# A two-helix minibinder against ureidoglycolate hydrolase

The binder covered a patch of Burkholderiaceae ureidoglycolate hydrolase built from loops, a short helix and neighbouring strand residues, with exposed leucines flanked by acidic side chains.

Target sequence: MEFLEPQHPLMPDPNASFLMLTPSPLTAEAFAPFGDVIAIANGQRRNHFKLAFESSSETGEPALWVSWPPQVAGDLIEVAKLERHPYAAQTFIPIREGRYLVVVCHAAADGSPDLSTLRALIAQADQAVTYRRNVWHHGLTVLDDRTRFAVVTTISGQHDDDTFFELETPVRVKLPAAGTAGAFNVEAR

Starting binder: NIIEKIIKILKPIAKILKKIIIILMYLKKTGKSGYSPEELEKKIKEVRKPLQKVQLARLALKQMQ

In silico complex, binder last:
């Protein structure tokens, strides 16, 4: 049976259109439905971010680790799979220079992603993000030099701490060219 | 404009498809339909396909604005 390769002979038409997203800058306003943007606050010596430690698990254990996601070689990211964490918020703190891509969307009432709310956002190295519980997201993608992330969450120990969803049709994100911030700031002069 | 009109048409279509999924999930949870849980899950998946297409269409049109 498997030697017939029934899943191979009819490859998708390479001319099939895919939705292409152009990312916008990460701001607290754009991200507010999905979580917090943790950044240096003007005029404040200390800002508190309570969402980072929210958990529905009374027996959950705090966890911190360092993640080193790969930098992509091209200017196109394919979003084919999303994940979410039902029991705790999850925070990603960049610990080196470099921009990164954040892709998020809301869950619908049935728990599946509401793809009409999908956002692609470019974050700077001085911005960390916290995802609310149940926010669907794509793994972080490093756009510039190799940055690493400190990851903070609570691990519930439940078998479904990570939940995944495969998109029927991938969405693509067109990455900005290197130095895009400088290019977009030209009219400011 | 025409893009805004299409978005306004797609929104209630998405809402109807979501309601159908919620009803199917209720029937699966309660057993009130006479269908097996496996049959209802298959029906839910079949409604999710057009819902995803409508959601992606709405996303694409919003990006054109």
């Amino acid at each position: 049976m498997e030697f017939l390769e029934p899943q191979h002979p009819l490859m998708p038409d390479p001319n099939a259109s895919f939705l292409m997203l152009t990312p916008s800058p990460l701001t607290a306003e754009a991200f507010a439905p999905f979580g917090d943007v943790i950044a240096i606050a003007n005029g404040q010596r200390r800002n508190h971010f309570k969402l980072a430690f929210e958990s529905s698990s009374e027996t959950g254990e705090p966890a911190l680790w360092v993640s080193w996601p790969p930098q992509v070689a091209g200017d196109l990211i394919e979003v084919a799979k999303l994940e979410r964490h039902p029991y705790a918020a999850q925070t990603f703190i960049p610990i080196r220079e470099g921009r990164y891509l954040v892709v998020v969307c809301h869950a619908a009432a049935d728990g599946s992603p509401d793809l009409s709310t999908l956002r692609a956002l470019i974050a700077q190295a001085d911005q960390a993000v916290t995802y609310r519980r149940n926010v669907w997201h794509h793994g972080l993608t490093v756009l510039d030099d190799r940055t690493r992330f400190a990851v903070v969450t609570t691990i519930s120990g439940q078998h479904d701490d990570d939940t995944f969803f495969e998109l029927e049709t991938p969405v693509r994100v067109k990455l900005p060219a290197a130095g895009t911030a400088g290019a977009f700031n030209v009219e400011a002069r | 404009n025409i893009i805004e009109k299409i978005i306004k048409i797609l929104k209630p279509i998405a809402k109807i498809l979501k309601k159908i999924i919620i009803i199917l999930m209720y029937l699966k949870k309660t057993g009130k339909s006479g269908y097996s849980p496996e049959e209802l899950e298959k029906k839910i998946k079949e409604v999710r396909k057009p819902l995803q297409k409508v959601q992606l269409a709405r996303l694409a049109l919003k990006q054109m604005q």

The binder's first helix lay against target A109, D110 and D114, while its second ran from target D110 and E168 across L115 and S116 to L19 and L21. All structures and binding effects here came from computation, with nothing measured.

## Step 1: L56->Q

Binder L56, in the second helix, rested on target L115. Introducing glutamine left predicted binding steady, and the swap was not kept. Q56 touched target L19, L115 and V171 and hydrogen-bonded to the T169 backbone, but binder Q52 lost target F165, so gains and losses may have cancelled.

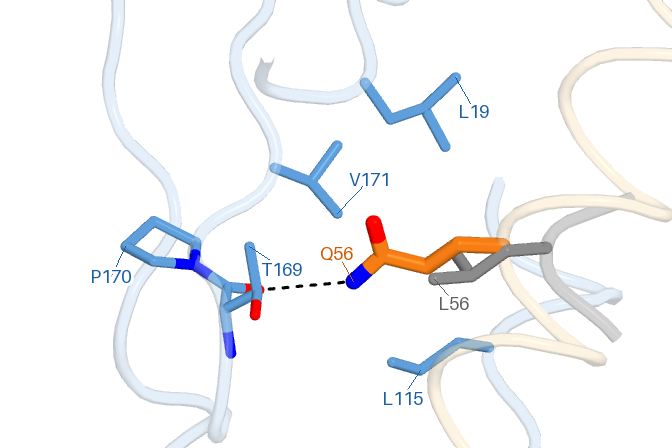
L56->Q near target L19, L115, T169 and V171, with the old side chain gray, the new one orange and the target blue. Here and below, any dashes link polar atoms that lie close in one sampled model; only those that persist from model to model count as bonds in the text.

## Step 2: R48->Y/Q55->S

In the second helix, R48 formed a salt bridge with target D110, while Q55 lay across target D114, L115 and S116, hydrogen-bonding to D114 and the L115 backbone. For predicted binding, the pair was severely detrimental. No reliable pose emerged, plausibly because tyrosine lacks the charge and serine the reach.

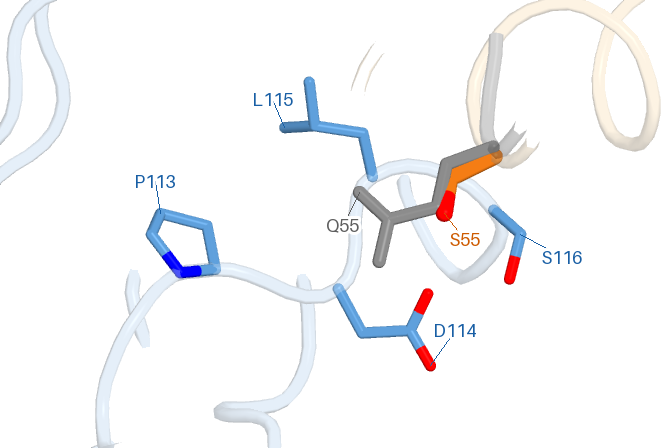
Q55->S, superposed on the earlier pose, beside target D114, L115 and S116.

## Step 3: M25->Q/L56->W

M25, in the first helix, leaned on target D110, and binder L56 on target L115. Predicted binding decreased, and the variant could not be placed confidently. Tryptophan may have been too bulky, though neither swap was isolated.

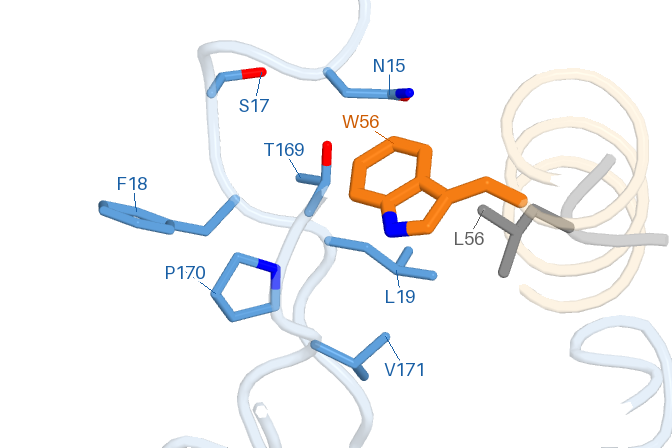
L56->W near target F18, L19, T169 and V171.

## Step 4: L56->M/Q63->V

Binder L56 touched target L115, and Q63, near the binder's end, met target L21 and hydrogen-bonded to the M20 backbone. Together the swaps had essentially no effect on modelled binding and were dropped. M56 added target V171, while V63 only grazed its neighbours, perhaps an even trade.

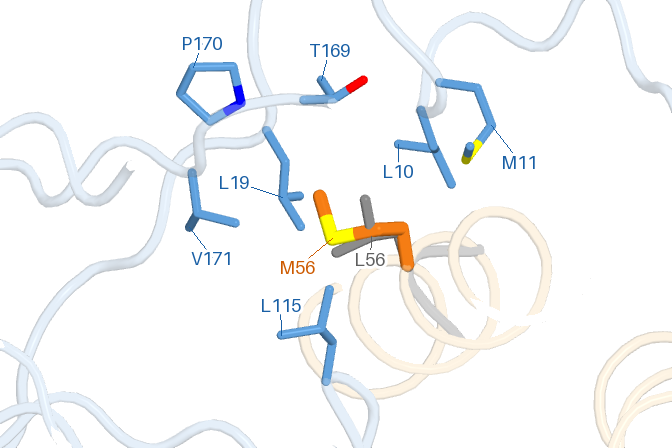
L56->M near target L19, L115 and V171.

## Step 5: I6->K/I16->D/M25->Q

Of these first-helix residues, only M25 had a steady partner, target D110. The variant outperformed the running best in predicted binding and replaced it. K6 and D16 made no lasting target contact and Q25 merely brushed D110, so the contacts did not explain the gain. Its tolerance of Q25 did cast suspicion on the tryptophan in step 3.

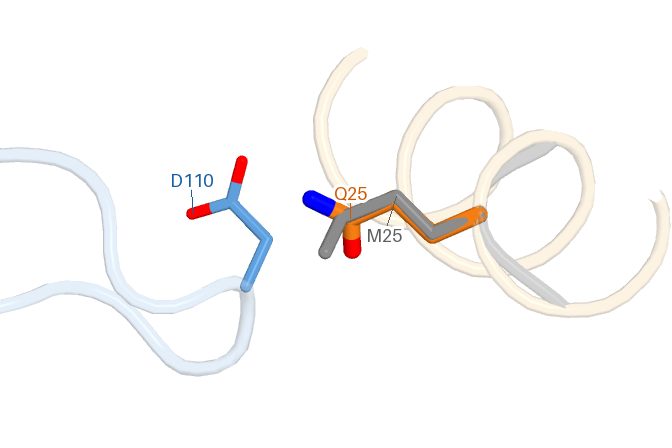
M25->Q beside target D110.

## Step 6: E41->Q

E41, in the second helix, had no consistent contact with the target. The swap was predicted to leave the binder essentially unchanged and was not retained. Q41 also stayed clear, which probably made the lost charge unimportant.

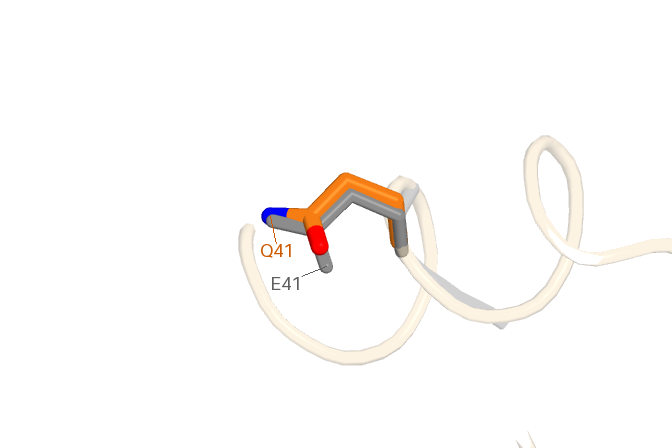
E41->Q, with no target residue near enough to draw.

## Step 7: I21->V/R58->M

Binder I21 sat against target D110 from the first helix, and R58 against target S116 from the second. Introducing both swaps gave much tighter predicted binding and a new running best. V21 and M58 kept the same partners, and binder Q63 lost its hydrogen bond to the target M20 backbone. These contacts offered no clear explanation, and neither swap could be credited alone.

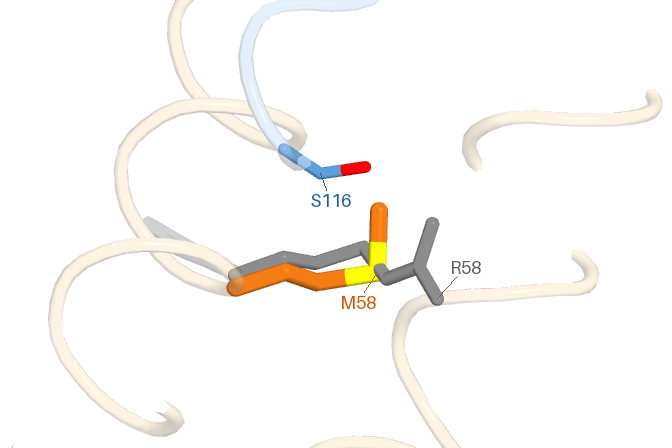
R58->M beside target S116.

## Step 8: A60->T

A60, late in the second helix, just grazed target L19. As far as predicted binding went, threonine was detrimental. T60 pressed on target P12 and L19, and binder L56 also reached L19. More contact did not help, perhaps because a branched, partly polar side chain suits both the helix and this greasy spot poorly.

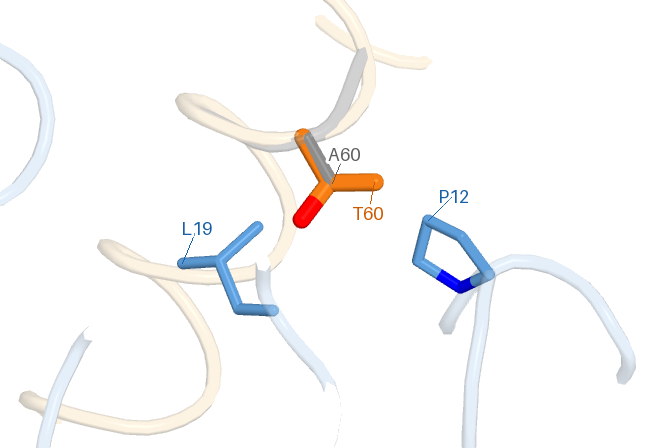
A60->T against target P12 and L19.

## Step 9: Q55->R/L56->N/A60->Y

Binder Q55 spanned target D114 to S116 and bonded to the L115 backbone, L56 touched that same leucine, and A60 skimmed target L19. Predicted binding fell sharply, with no dependable pose. Two larger side chains and a shorter, polar one may together have spoiled the fit of this helix face.

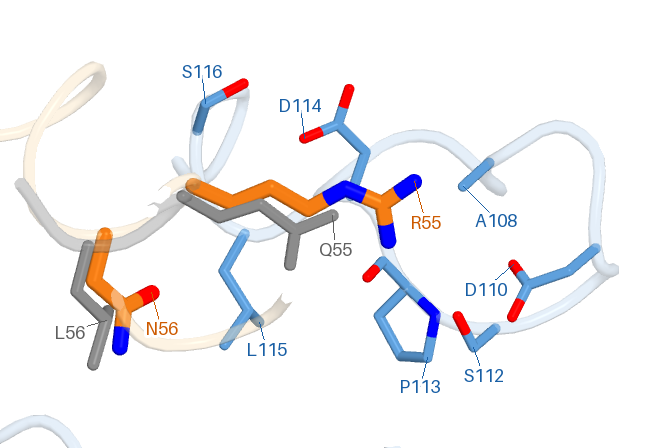
Q55->R and L56->N, superposed on the earlier pose, near target D110, D114, L115 and S116.

## Step 10: Q52->F/A60->V

Binder Q52 lay against target L115 and E168, hydrogen-bonding to the E168 backbone, while A60 brushed target L19. The pair greatly weakened modelled binding. F52 contacted target P113, L115, F165 and L167 but could not make that bond, and V60 met target F18 and L19. Binder K49 gained a salt bridge to target E168 and Q55 a hydrogen bond to target D114, yet the first helix lost contacts along target A108 to D110. The added bulk may have shifted the binder.

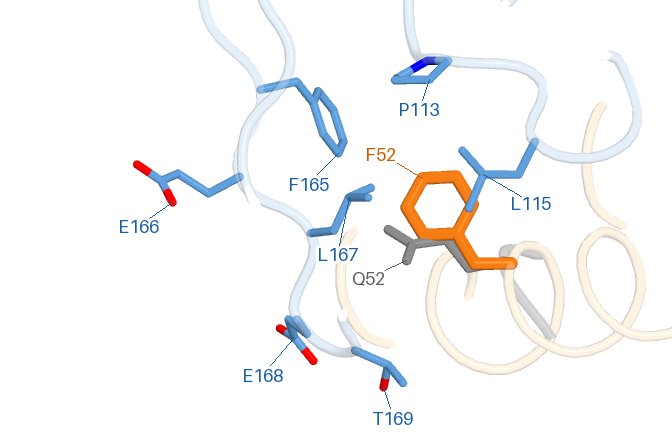
Q52->F among target P113, L115, F165, L167 and E168.

## Step 11: K18->R/K49->W/Q55->M

K18, in the first helix, touched target A108 and formed a salt bridge with D114. In the second, K49 rested on target E168 and Q55 bonded to the target L115 backbone. The variant underperformed the running best in predicted binding. R18 moved its salt bridge to target D110, W49 stayed on E168, and M55 kept the packing without the hydrogen bond. That loss may have outweighed new contacts from binder Q52 and L56, though no swap was isolated.

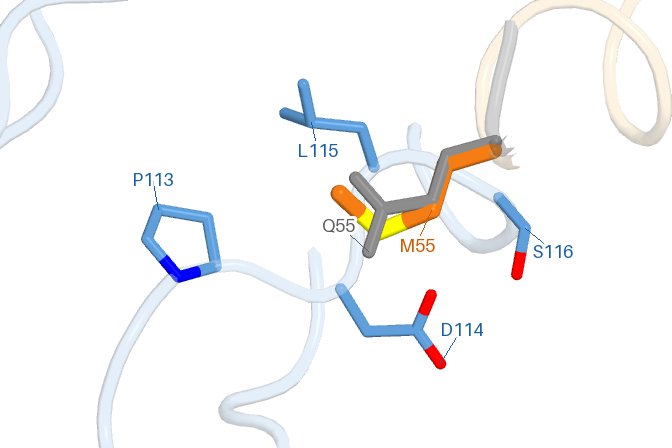
Q55->M beside target D114, L115 and S116.

## Step 12: R48->K

Binder R48 paired with target D110 and lay against F165. Lysine was predicted to make a far poorer binder. K48 held no steady contact, and binder V21, I22 and Q25 lost their hold on target A109 and D110. Charge alone was evidently insufficient, and arginine's longer reach and flat guanidinium group probably anchored this loop.

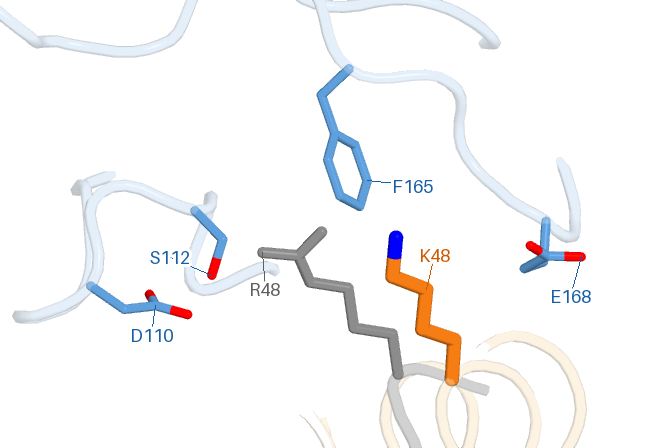
R48->K near target D110, S112 and F165.

## Step 13: K6->E/P12->G/Q55->T

Binder K6 and P12, in the first helix, had no steady partners, whereas Q55 covered target D114 to S116. Introducing these swaps gave much looser predicted binding and no trustworthy pose. Threonine may have been too short to reach the target L115 backbone, although the other swaps could have disturbed the binder's fold.

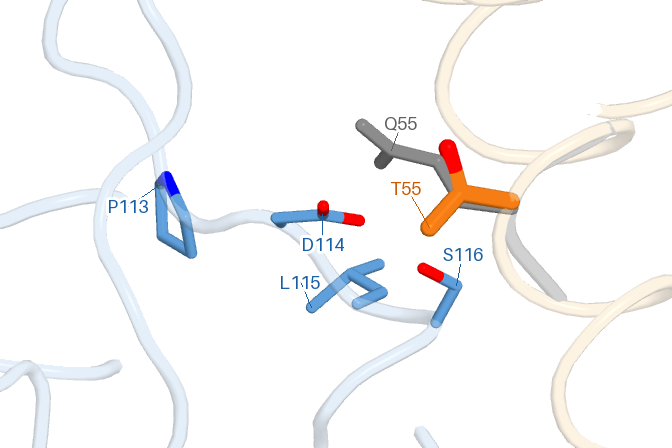
Q55->T, superposed on the earlier pose, beside target D114, L115 and S116.

## Step 14: K49->R/L56->E

Binder K49 leaned on target E168, and L56 on target L115. For predicted binding, the combination was strongly detrimental, and its placement was uncertain. Since neutral glutamine and methionine had been tolerated at binder position 56, a charge among the target's leucines was the likelier problem.

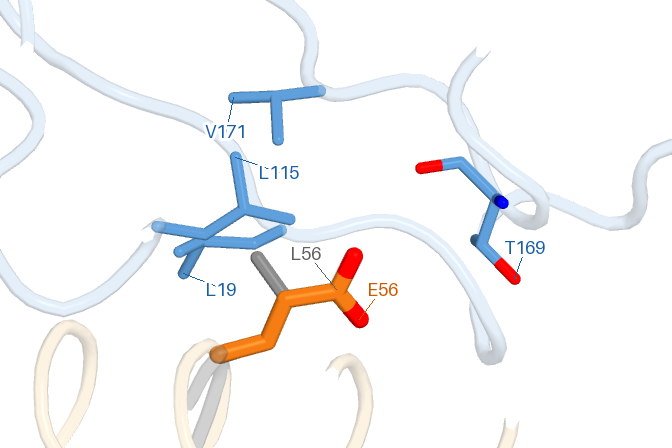
L56->E, superposed on the earlier pose, near target L19, L115 and V171.

## Step 15: K49->L

Binder K49 lay alongside target E168 without a salt bridge. With leucine, predicted binding decreased. L49 still touched E168, while binder K18 lost target A108. Lysine probably suited this acidic edge better than a purely hydrophobic side chain.

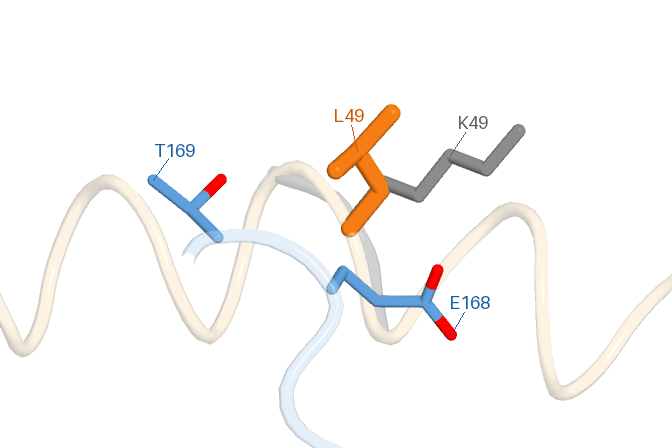
K49->L beside target E168 and T169.

## Step 16: K18->E

Binder K18 touched target A108 and formed a salt bridge with D114. Reversing its charge greatly improved predicted binding, and the swap was kept. E18 lay against target A108 and A109 and hydrogen-bonded to the A109 backbone, while binder Q52 gained target F165 and A60 settled onto target L19. The backbone bond and closer seating may have outweighed having a like charge near D114.

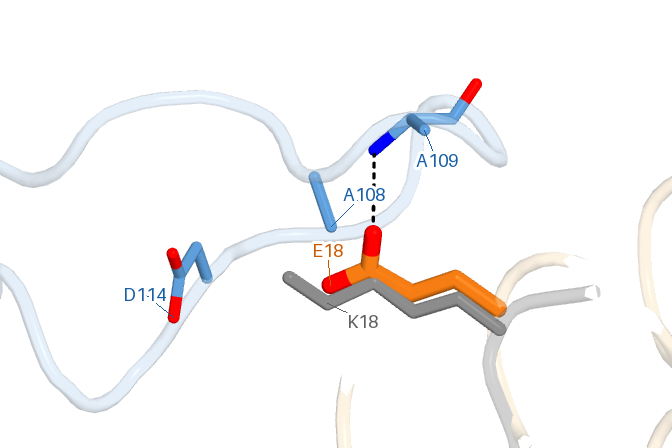
K18->E beside target A108, A109 and D114.

## The final design

The best design carried I6->K/I16->D/K18->E/I21->V/M25->Q/R58->M. It had a confidently modelled interface and was predicted to bind far better than the starting binder.

Final binder: NIIEKKIKILKPIAKDLEKIVIILQYLKKTGKSGYSPEELEKKIKEVRKPLQKVQLAMLALKQMQ

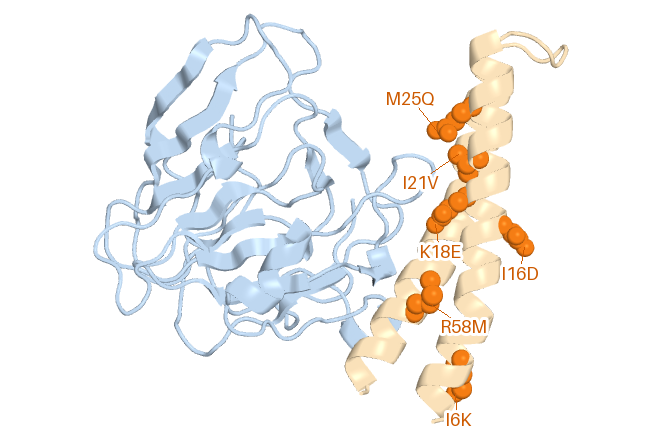
The final complex, with the target pale blue, the binder pale orange and the changed side chains as orange spheres.

## What this target wants

The predictions favored gripping the target's A108 to D110 loop with both helices: arginine at binder position 48 pairing with D110, and glutamate at 18 bonding to the A109 backbone. Binder V21, I22 and Q25 lined the same loop, with Q25 bonding to the D110 backbone.

Along the second helix, they favored glutamines at 52 and 55, which bonded to the backbones of target E168 and L115. Every variant replacing either fared worse, though always with other swaps present. Lysine suited 49, an uncharged, medium-sized side chain suited 56, and alanine suited 60. Binder M58 rested on target S116, and L59, never varied, covered target L19, L21 and L118.

The predictions argued against lysine at 48, leucine at 49 and threonine at 60, and more tentatively against aromatic bulk at 52, 56 or 60 and charge at 56. Neither extra contact nor matching charges alone ensured a better predicted binder.